Minibinder design against a Methylobacteriaceae minor capsid protein

The target was a minor capsid protein from Methylobacteriaceae.

Target sequence: MRLDLLADFLELRGIGTPGIDIFEDQMPADCRTGVLLKLPLQGIDIDHELPGYFRGKVQAIVRAQKAEDGDRLAKRVMDALTLYRHGLVDKEGREVLFINHMRPKTLPIIYPRSEGNGKEWSINMDASYVLR

Starting binder: SKKKRKQYKRLAKKTKKKQKEFLSSKNADFNKLSSLEELAKLFQEFVDVLYELLKDSDDPEDQKLMDVKFYILNKIEDRIRALQ

This is the structural model for those sequences.
Amino acid sequence: MRLDLLADFLELRGIGTPGIDIFEDQMPADCRTGVLLKLPLQGIDIDHELPGYFRGKVQAIVRAQKAEDGDRLAKRVMDALTLYRHGLVDKEGREVLFINHMRPKTLPIIYPRSEGNGKEWSINMDASYVLR
Amino acid sequence: SKKKRKQYKRLAKKTKKKQKEFLSSKNADFNKLSSLEELAKLFQEFVDVLYELLKDSDDPEDQKLMDVKFYILNKIEDRIRALQ
């Protein structure tokens, strides 16, 4: 999975800007509103019968100060990441990630932050894709 | 899952019939880009219906079946891109 291409795609969808309020793997502790994209700790299984074909989880975490803002942003992120037969391009315009399907397992799950102010919404996606 | 597997079998028979009709067509030539694109379109129609039938299943066999069919479609599409 190419989280950088998903971050760029969220920017194209008007959700934010990578490096400012869309992050990969880690989000700054002082970020008050934003989106974090991450892969599960369990890793991604390899199916040796289907070389280059992947099925795994993708997580988006929305941080917001007010519940209404977080609910709205989490729905926008979840909807933008719900994809079927969709190609994502690199900076050269080459389709290097092709998503066969990606969709949520549940509605966003709301947690208080363990440190700092505000709340977080966990968006858990199941994805099947090829890397080209 | 058992009811959806029966629906899959009916879909597979219908798709196989369509593919057979296409393959017996005088214009089917799999070295040609246009013939390969038509095959990909027919197979994608099958895969789209299969996905709608099985997308909510937690059965590992249903998940593997979808993986295999999407993989085949991805390989057909890779061949098309190689010919462009």

All structures and binding outcomes here were computed predictions, not measurements.

The first mutant, S34D+E77L, was predicted to bind more strongly than its parent, the starting design. Binder position 34 had no steady target contact before or after. Leu77, on helix 3, gave up the glutamate's salt bridges to target Arg85 and Arg132, while binder Gln44 and Asp48 on helix 2 picked up Arg85. That exchange may have helped, but neither mutation could be credited alone. Both were carried forward.

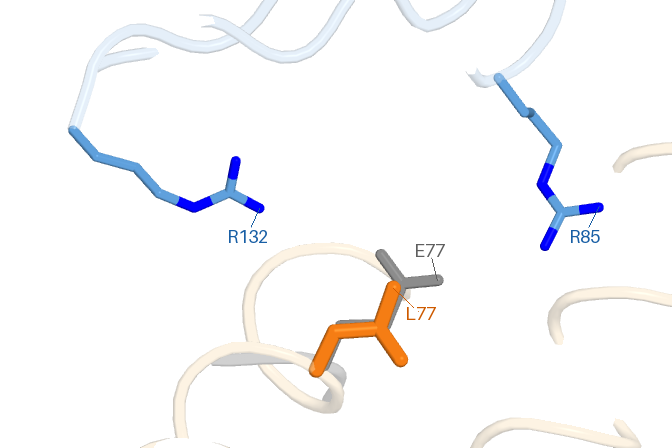
E77L with target Arg85 and Arg132, showing the old side chain in gray, the new one in orange and the target residues in blue. These views use one predicted model apiece and draw its polar contacts as dashes; the discussion ignores those that don't recur across predictions.

With K64I+D67Q in place, predicted engagement was far worse than the parent's, and no reliable complex emerged. In the parent, binder Lys64 paired with target Asp47 and Glu49, while binder Asp67 paired with target Arg55 and hydrogen-bonded to Tyr53. Neutralizing both helix 3 residues probably removed needed charge complementarity.

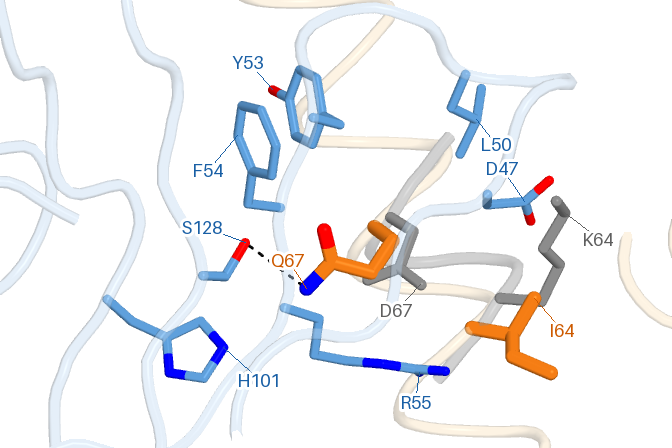
K64I+D67Q amid target residues including Asp47, Leu50, Tyr53 and Arg55.

Modelled binding under K55G+N74K was severely impaired, leaving the binder's placement uncertain. Binder loop residue Lys55 had rested against target Arg103, and binder Asn74 had hydrogen-bonded to target Asn100 and touched Val130. Glycine may have loosened the loop, or the new lysine may have been repelled by target Arg132.

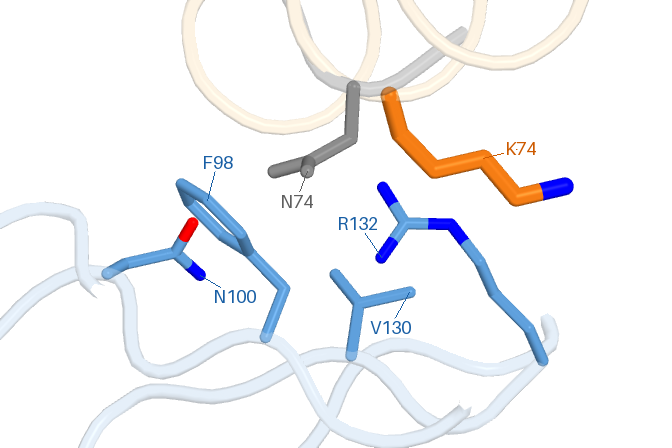
N74K laid onto the parent's pose, with target Phe98, Asn100, Val130 and Arg132.

When the binder took on D58T+F70V, the result was a large predicted loss of binding, with no dependable pose. Binder Phe70 had packed among target Tyr84, Arg85, Asn100 and His101, a space valine was probably too small to fill. The loop mutation also removed an acid that had paired with target Lys105, so the blame could be shared.

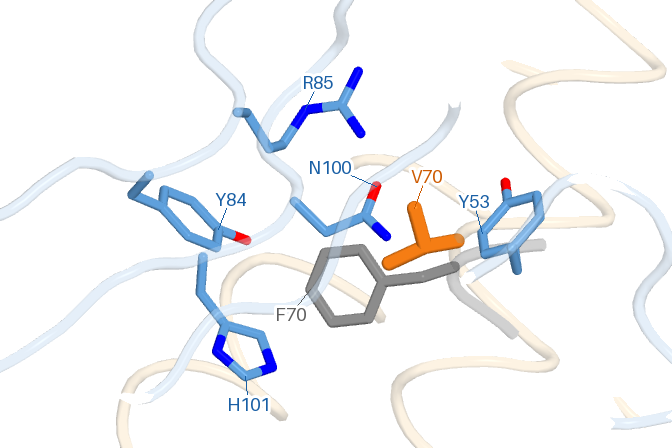
F70V with target Tyr53, Tyr84, Arg85, Asn100 and His101.

The mutant K64R+L77E was computed to bind more strongly than the parent and replaced it. Binder Arg64 kept the salt bridges to target Asp47 and Glu49, and its longer side chain also reached Leu50. The restored binder Glu77 paired with target Arg85 as binder Asp48 released it. Since both removing and restoring Glu77 accompanied gains, its own contribution was unclear. The parent now carried S34D+K64R.

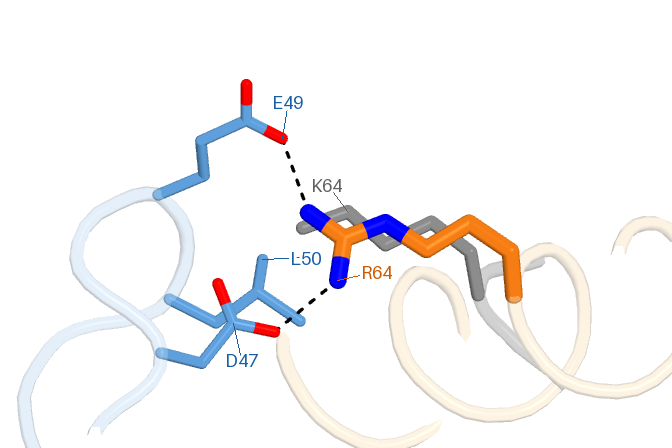
K64R beside target Asp47, Glu49 and Leu50.

With Q19M+D78N, the modelled binder engaged the target less well than the parent did. Binder position 19, on helix 1, stayed out of the interface. On helix 3, Asp78's salt bridge to target Arg132 dwindled to a glancing contact from the neutral asparagine, and binder Gln44 lost its hydrogen bond to target Arg85. Either loss could have contributed.

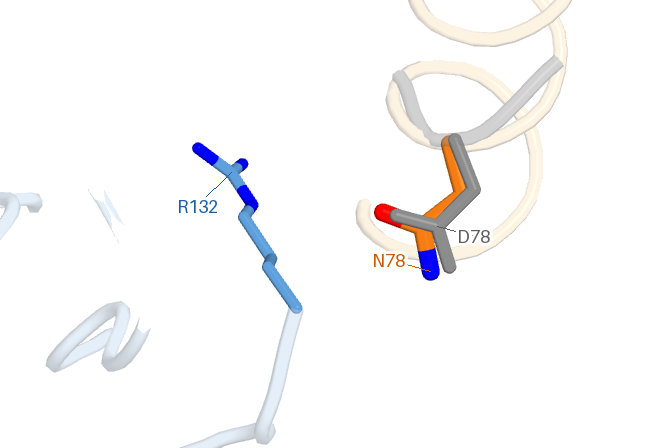
D78N beside target Arg132.

Under D58E+D78N, predicted binding was preserved, and the parent was kept. Binder position 58 had no lasting contact in either design. This time binder Asn78 hydrogen-bonded to target Arg132, binder Arg81 paired with target Glu95, and binder Phe70 reached target Tyr53. These contacts may have offset the missing charge.

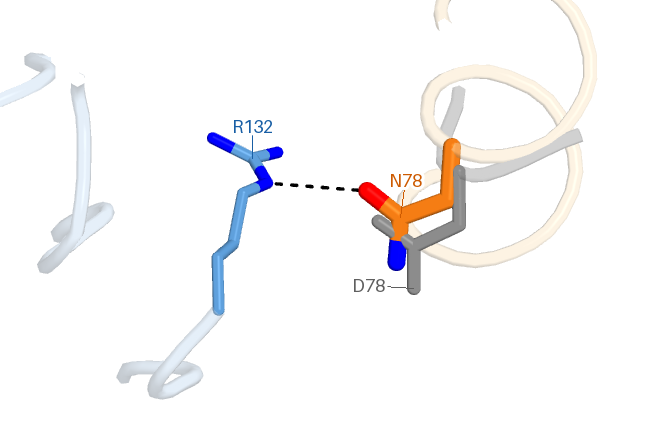
D78N shown with target Arg132.

Introducing K2R+K41A brought no appreciable change in expected binding. These binder positions, on helices 1 and 2, made no persistent target contact before or after, which fitted the neutral result. Neither mutation was retained.

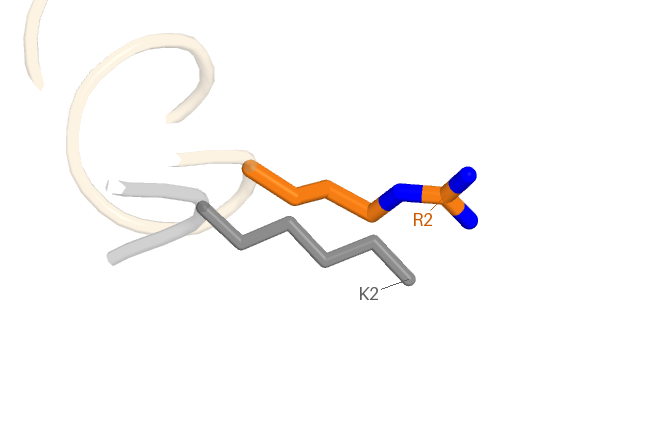
K2R, with no target residue near enough to draw.

The mutant E37K+P60K was predicted to bind about as strongly as the parent and was set aside. It reversed a charge on helix 2 and replaced a proline on helix 3. Both sites lay outside the interface, where added positive charge appeared to matter little.

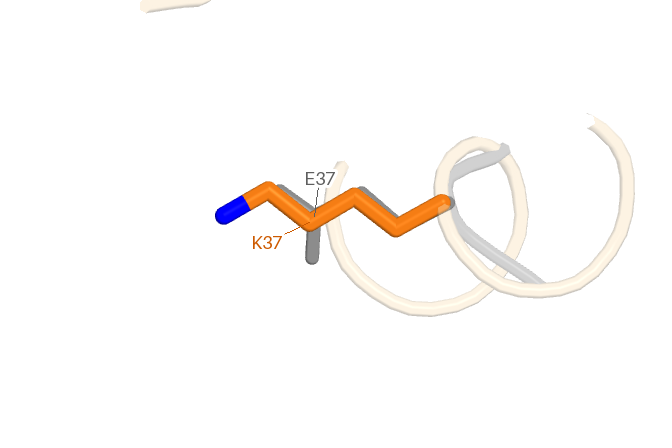
E37K, with no target residue within drawing range.

With K16I+K55I in place, computed engagement was far worse than the parent's. Binder Ile55 lay against target His101 and Arg103 but lacked the backbone hydrogen bond that had linked Lys55 to that arginine. On helix 2, binder Asp48 lost its hold on target Tyr84, and binder Gln44 its hydrogen bond to target Arg85. Binder position 16 had no steady contact, so any effect from it was presumably indirect.

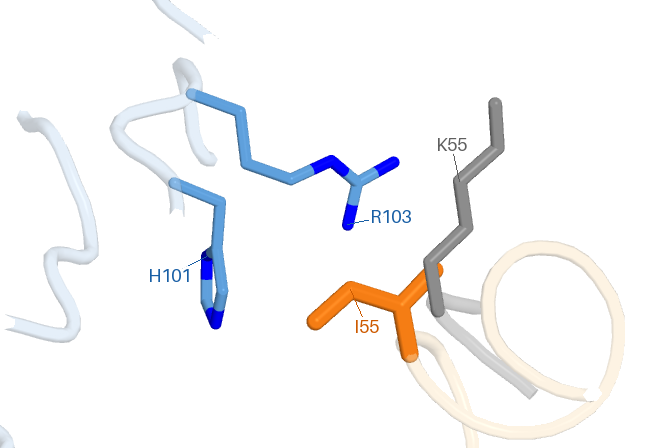
K55I beside target His101 and Arg103.

Modelled binding under S35T+K55I was preserved, and the parent stayed. Binder Ile55 again lacked the hydrogen bond to target Arg103, but the helix 2 contacts survived, and binder position 35 remained off the interface. Isoleucine could therefore be tolerated, suggesting that the preceding loss involved K16I or that particular combination.

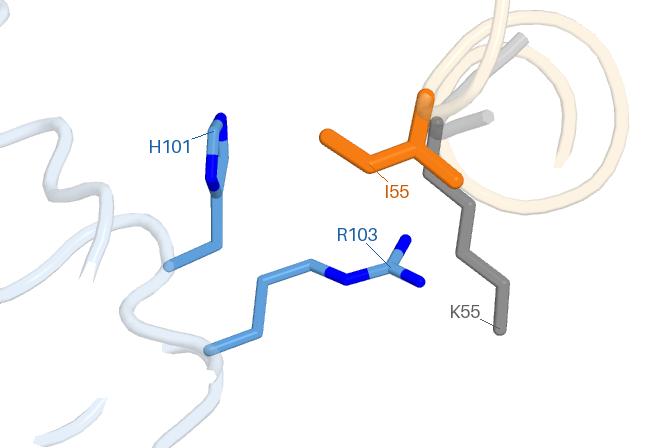
K55I shown with target His101 and Arg103.

Giving the binder K55I+D78N resulted in weaker predicted binding. The hydrogen bond to target Arg103 disappeared, the salt bridge to target Arg132 became a hydrogen bond, and binder Phe70 came off target Arg85, although binder Arg81 paired with target Glu95. Each mutation had been tolerated in another pairing, so small costs may have added up.

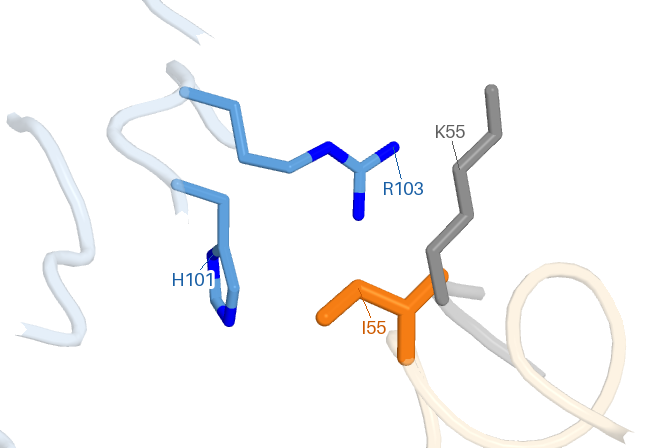
K55I near target His101 and Arg103.

The mutant K55W+D67V was predicted to bind far more weakly than the parent and could not be placed with confidence. Valine could supply neither binder Asp67's salt bridge to target Arg55 nor its hydrogen bond to target Tyr53. This echoed the loss under K64I+D67Q, though the bulky tryptophan in the loop might also have interfered.

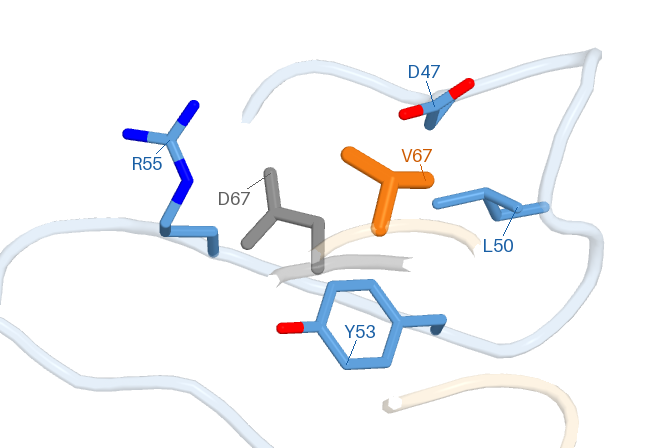
D67V laid onto the parent's pose, with target Asp47, Leu50, Tyr53 and Arg55.

With V68I+R81F, the target was engaged about equally well in the model, and the parent was retained. Binder Ile68 only grazed target Leu50, where valine had packed. Binder Phe81 removed a positive charge close to target Arg132 but scarcely met that residue. Neither helix 3 position seemed to demand its original side chain.

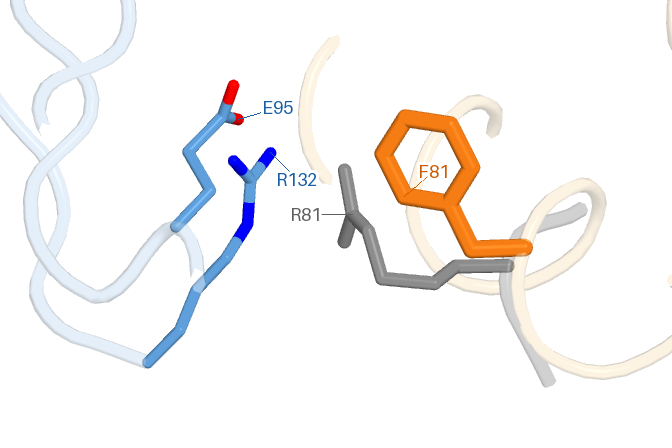
R81F with target Glu95 and Arg132.

Under K55Q+V68R, expected binding held level, and neither mutation was adopted. Binder Gln55 still leaned on target Arg103 and hydrogen-bonded to it. Binder Arg68 traded valine's hydrophobic contact with target Leu50 for a salt bridge to neighboring Glu49, plausibly an even exchange on a loop offering both kinds of partner.

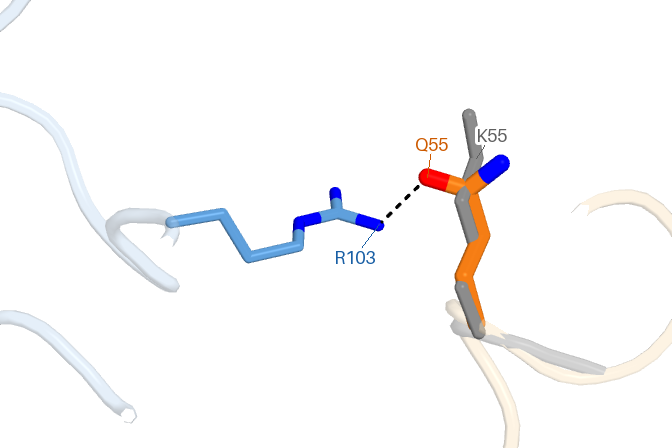
K55Q beside target Arg103.

When the binder took on Y51L+D67A, predicted binding fell sharply and no trustworthy arrangement was found. Leucine removed the ring that binder Tyr51, on helix 2, had set against target Tyr84 and His101, and alanine removed the acid facing target Arg55. Binder Asp67 was again implicated, leaving the separate value of the ring unresolved.

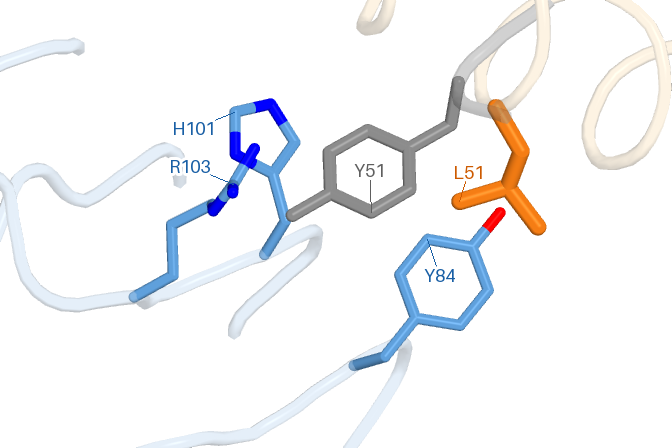
Y51L laid onto the parent's pose, with target Tyr84, His101 and Arg103.

The mutant R64Y+Y71G was computed to bind far more weakly than the parent, without a well-defined complex. Tyrosine at binder position 64 offered no charge to target Asp47 and Glu49. Glycine erased binder Tyr71's packing against target Leu50, Pro51 and Tyr53, and may have destabilized helix 3. Both mutations probably weakened the grip on the same target loop.

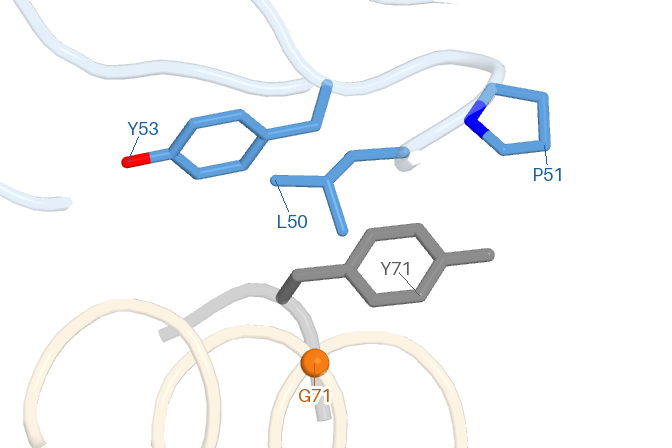
Y71G laid onto the parent's pose, with target Leu50, Pro51 and Tyr53.

With L50M+R64K in place, predicted engagement roughly matched that of the parent, which was kept. Binder position 50, on helix 2, had no regular target contact. Binder Lys64 maintained the salt bridges to target Asp47 and Glu49, while target Leu50 lost its packing with binder positions 64 and 68. Positive charge thus appeared more important than arginine's extra reach.

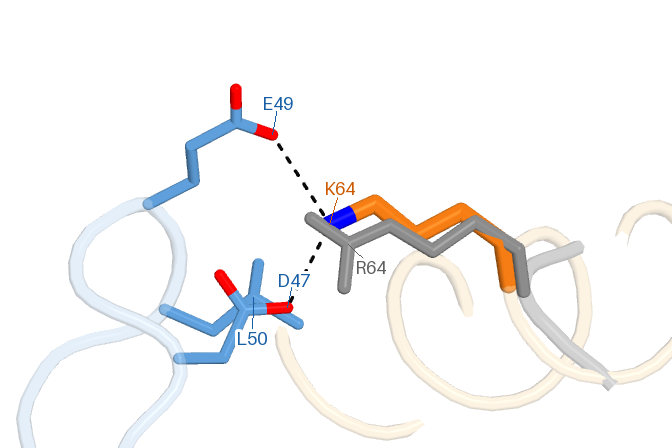
R64K beside target Asp47, Glu49 and Leu50.

Modelled binding under Y51R+F70S was severely impaired, and the pose was unreliable. Both binder rings that had met target Tyr84 and His101 were gone. Small, polar serine probably left that surface uncovered, and the new arginine may have been repelled by target Arg103.

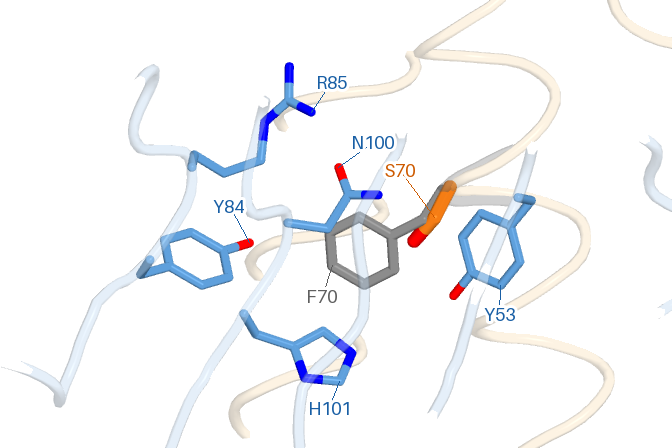
F70S laid onto the parent's pose, with target Tyr53, Tyr84, Arg85, Asn100 and His101.

The best design overall was S34D+K64R, which had a confidently modelled interface and was predicted to bind better than the start.

Final binder: SKKKRKQYKRLAKKTKKKQKEFLSSKNADFNKLDSLEELAKLFQEFVDVLYELLKDSDDPEDQRLMDVKFYILNKIEDRIRALQ

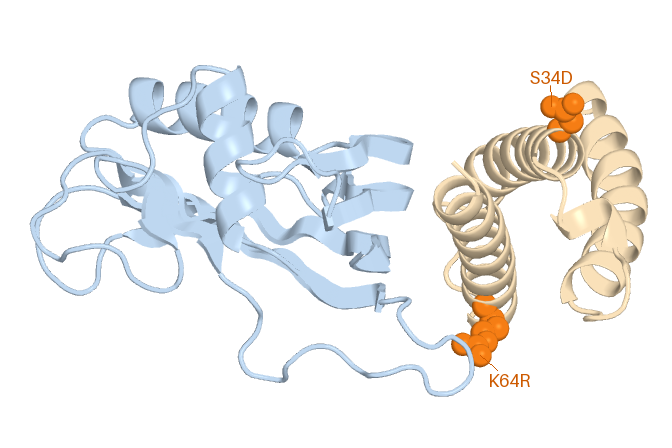
The whole final complex, with the target in pale blue, the binder in pale orange and the S34D+K64R side chains as orange spheres.

The predictions favored an aromatic center flanked by complementary charges, mostly on helix 3. Binder Phe70 and Tyr51 covered the target strands around Tyr84 and His101, and binder Tyr71 covered target Leu50, Pro51 and Tyr53. Beside them, the models preferred arginine or lysine at binder position 64 for target Asp47 and Glu49, aspartate at binder position 67 for target Arg55 and Tyr53, and asparagine at binder position 74 for target Asn100. Because mutations came in pairs, these individual preferences remained inferences, best supported for binder Asp67 and Phe70.

At the edges, the predictions favored keeping binder Asp78 opposite target Arg132 and a hydrogen bond from binder position 55 to target Arg103, though each was sometimes dispensable. Binder positions 68, 77 and 81 accepted quite different chemistry. The changes to avoid, by these models, were stripping the aromatic rings, neutralizing binder position 64 or 67, combining a loop glycine at 55 with lysine at 74, and weakening the contacts to target Arg103 and Arg132 together.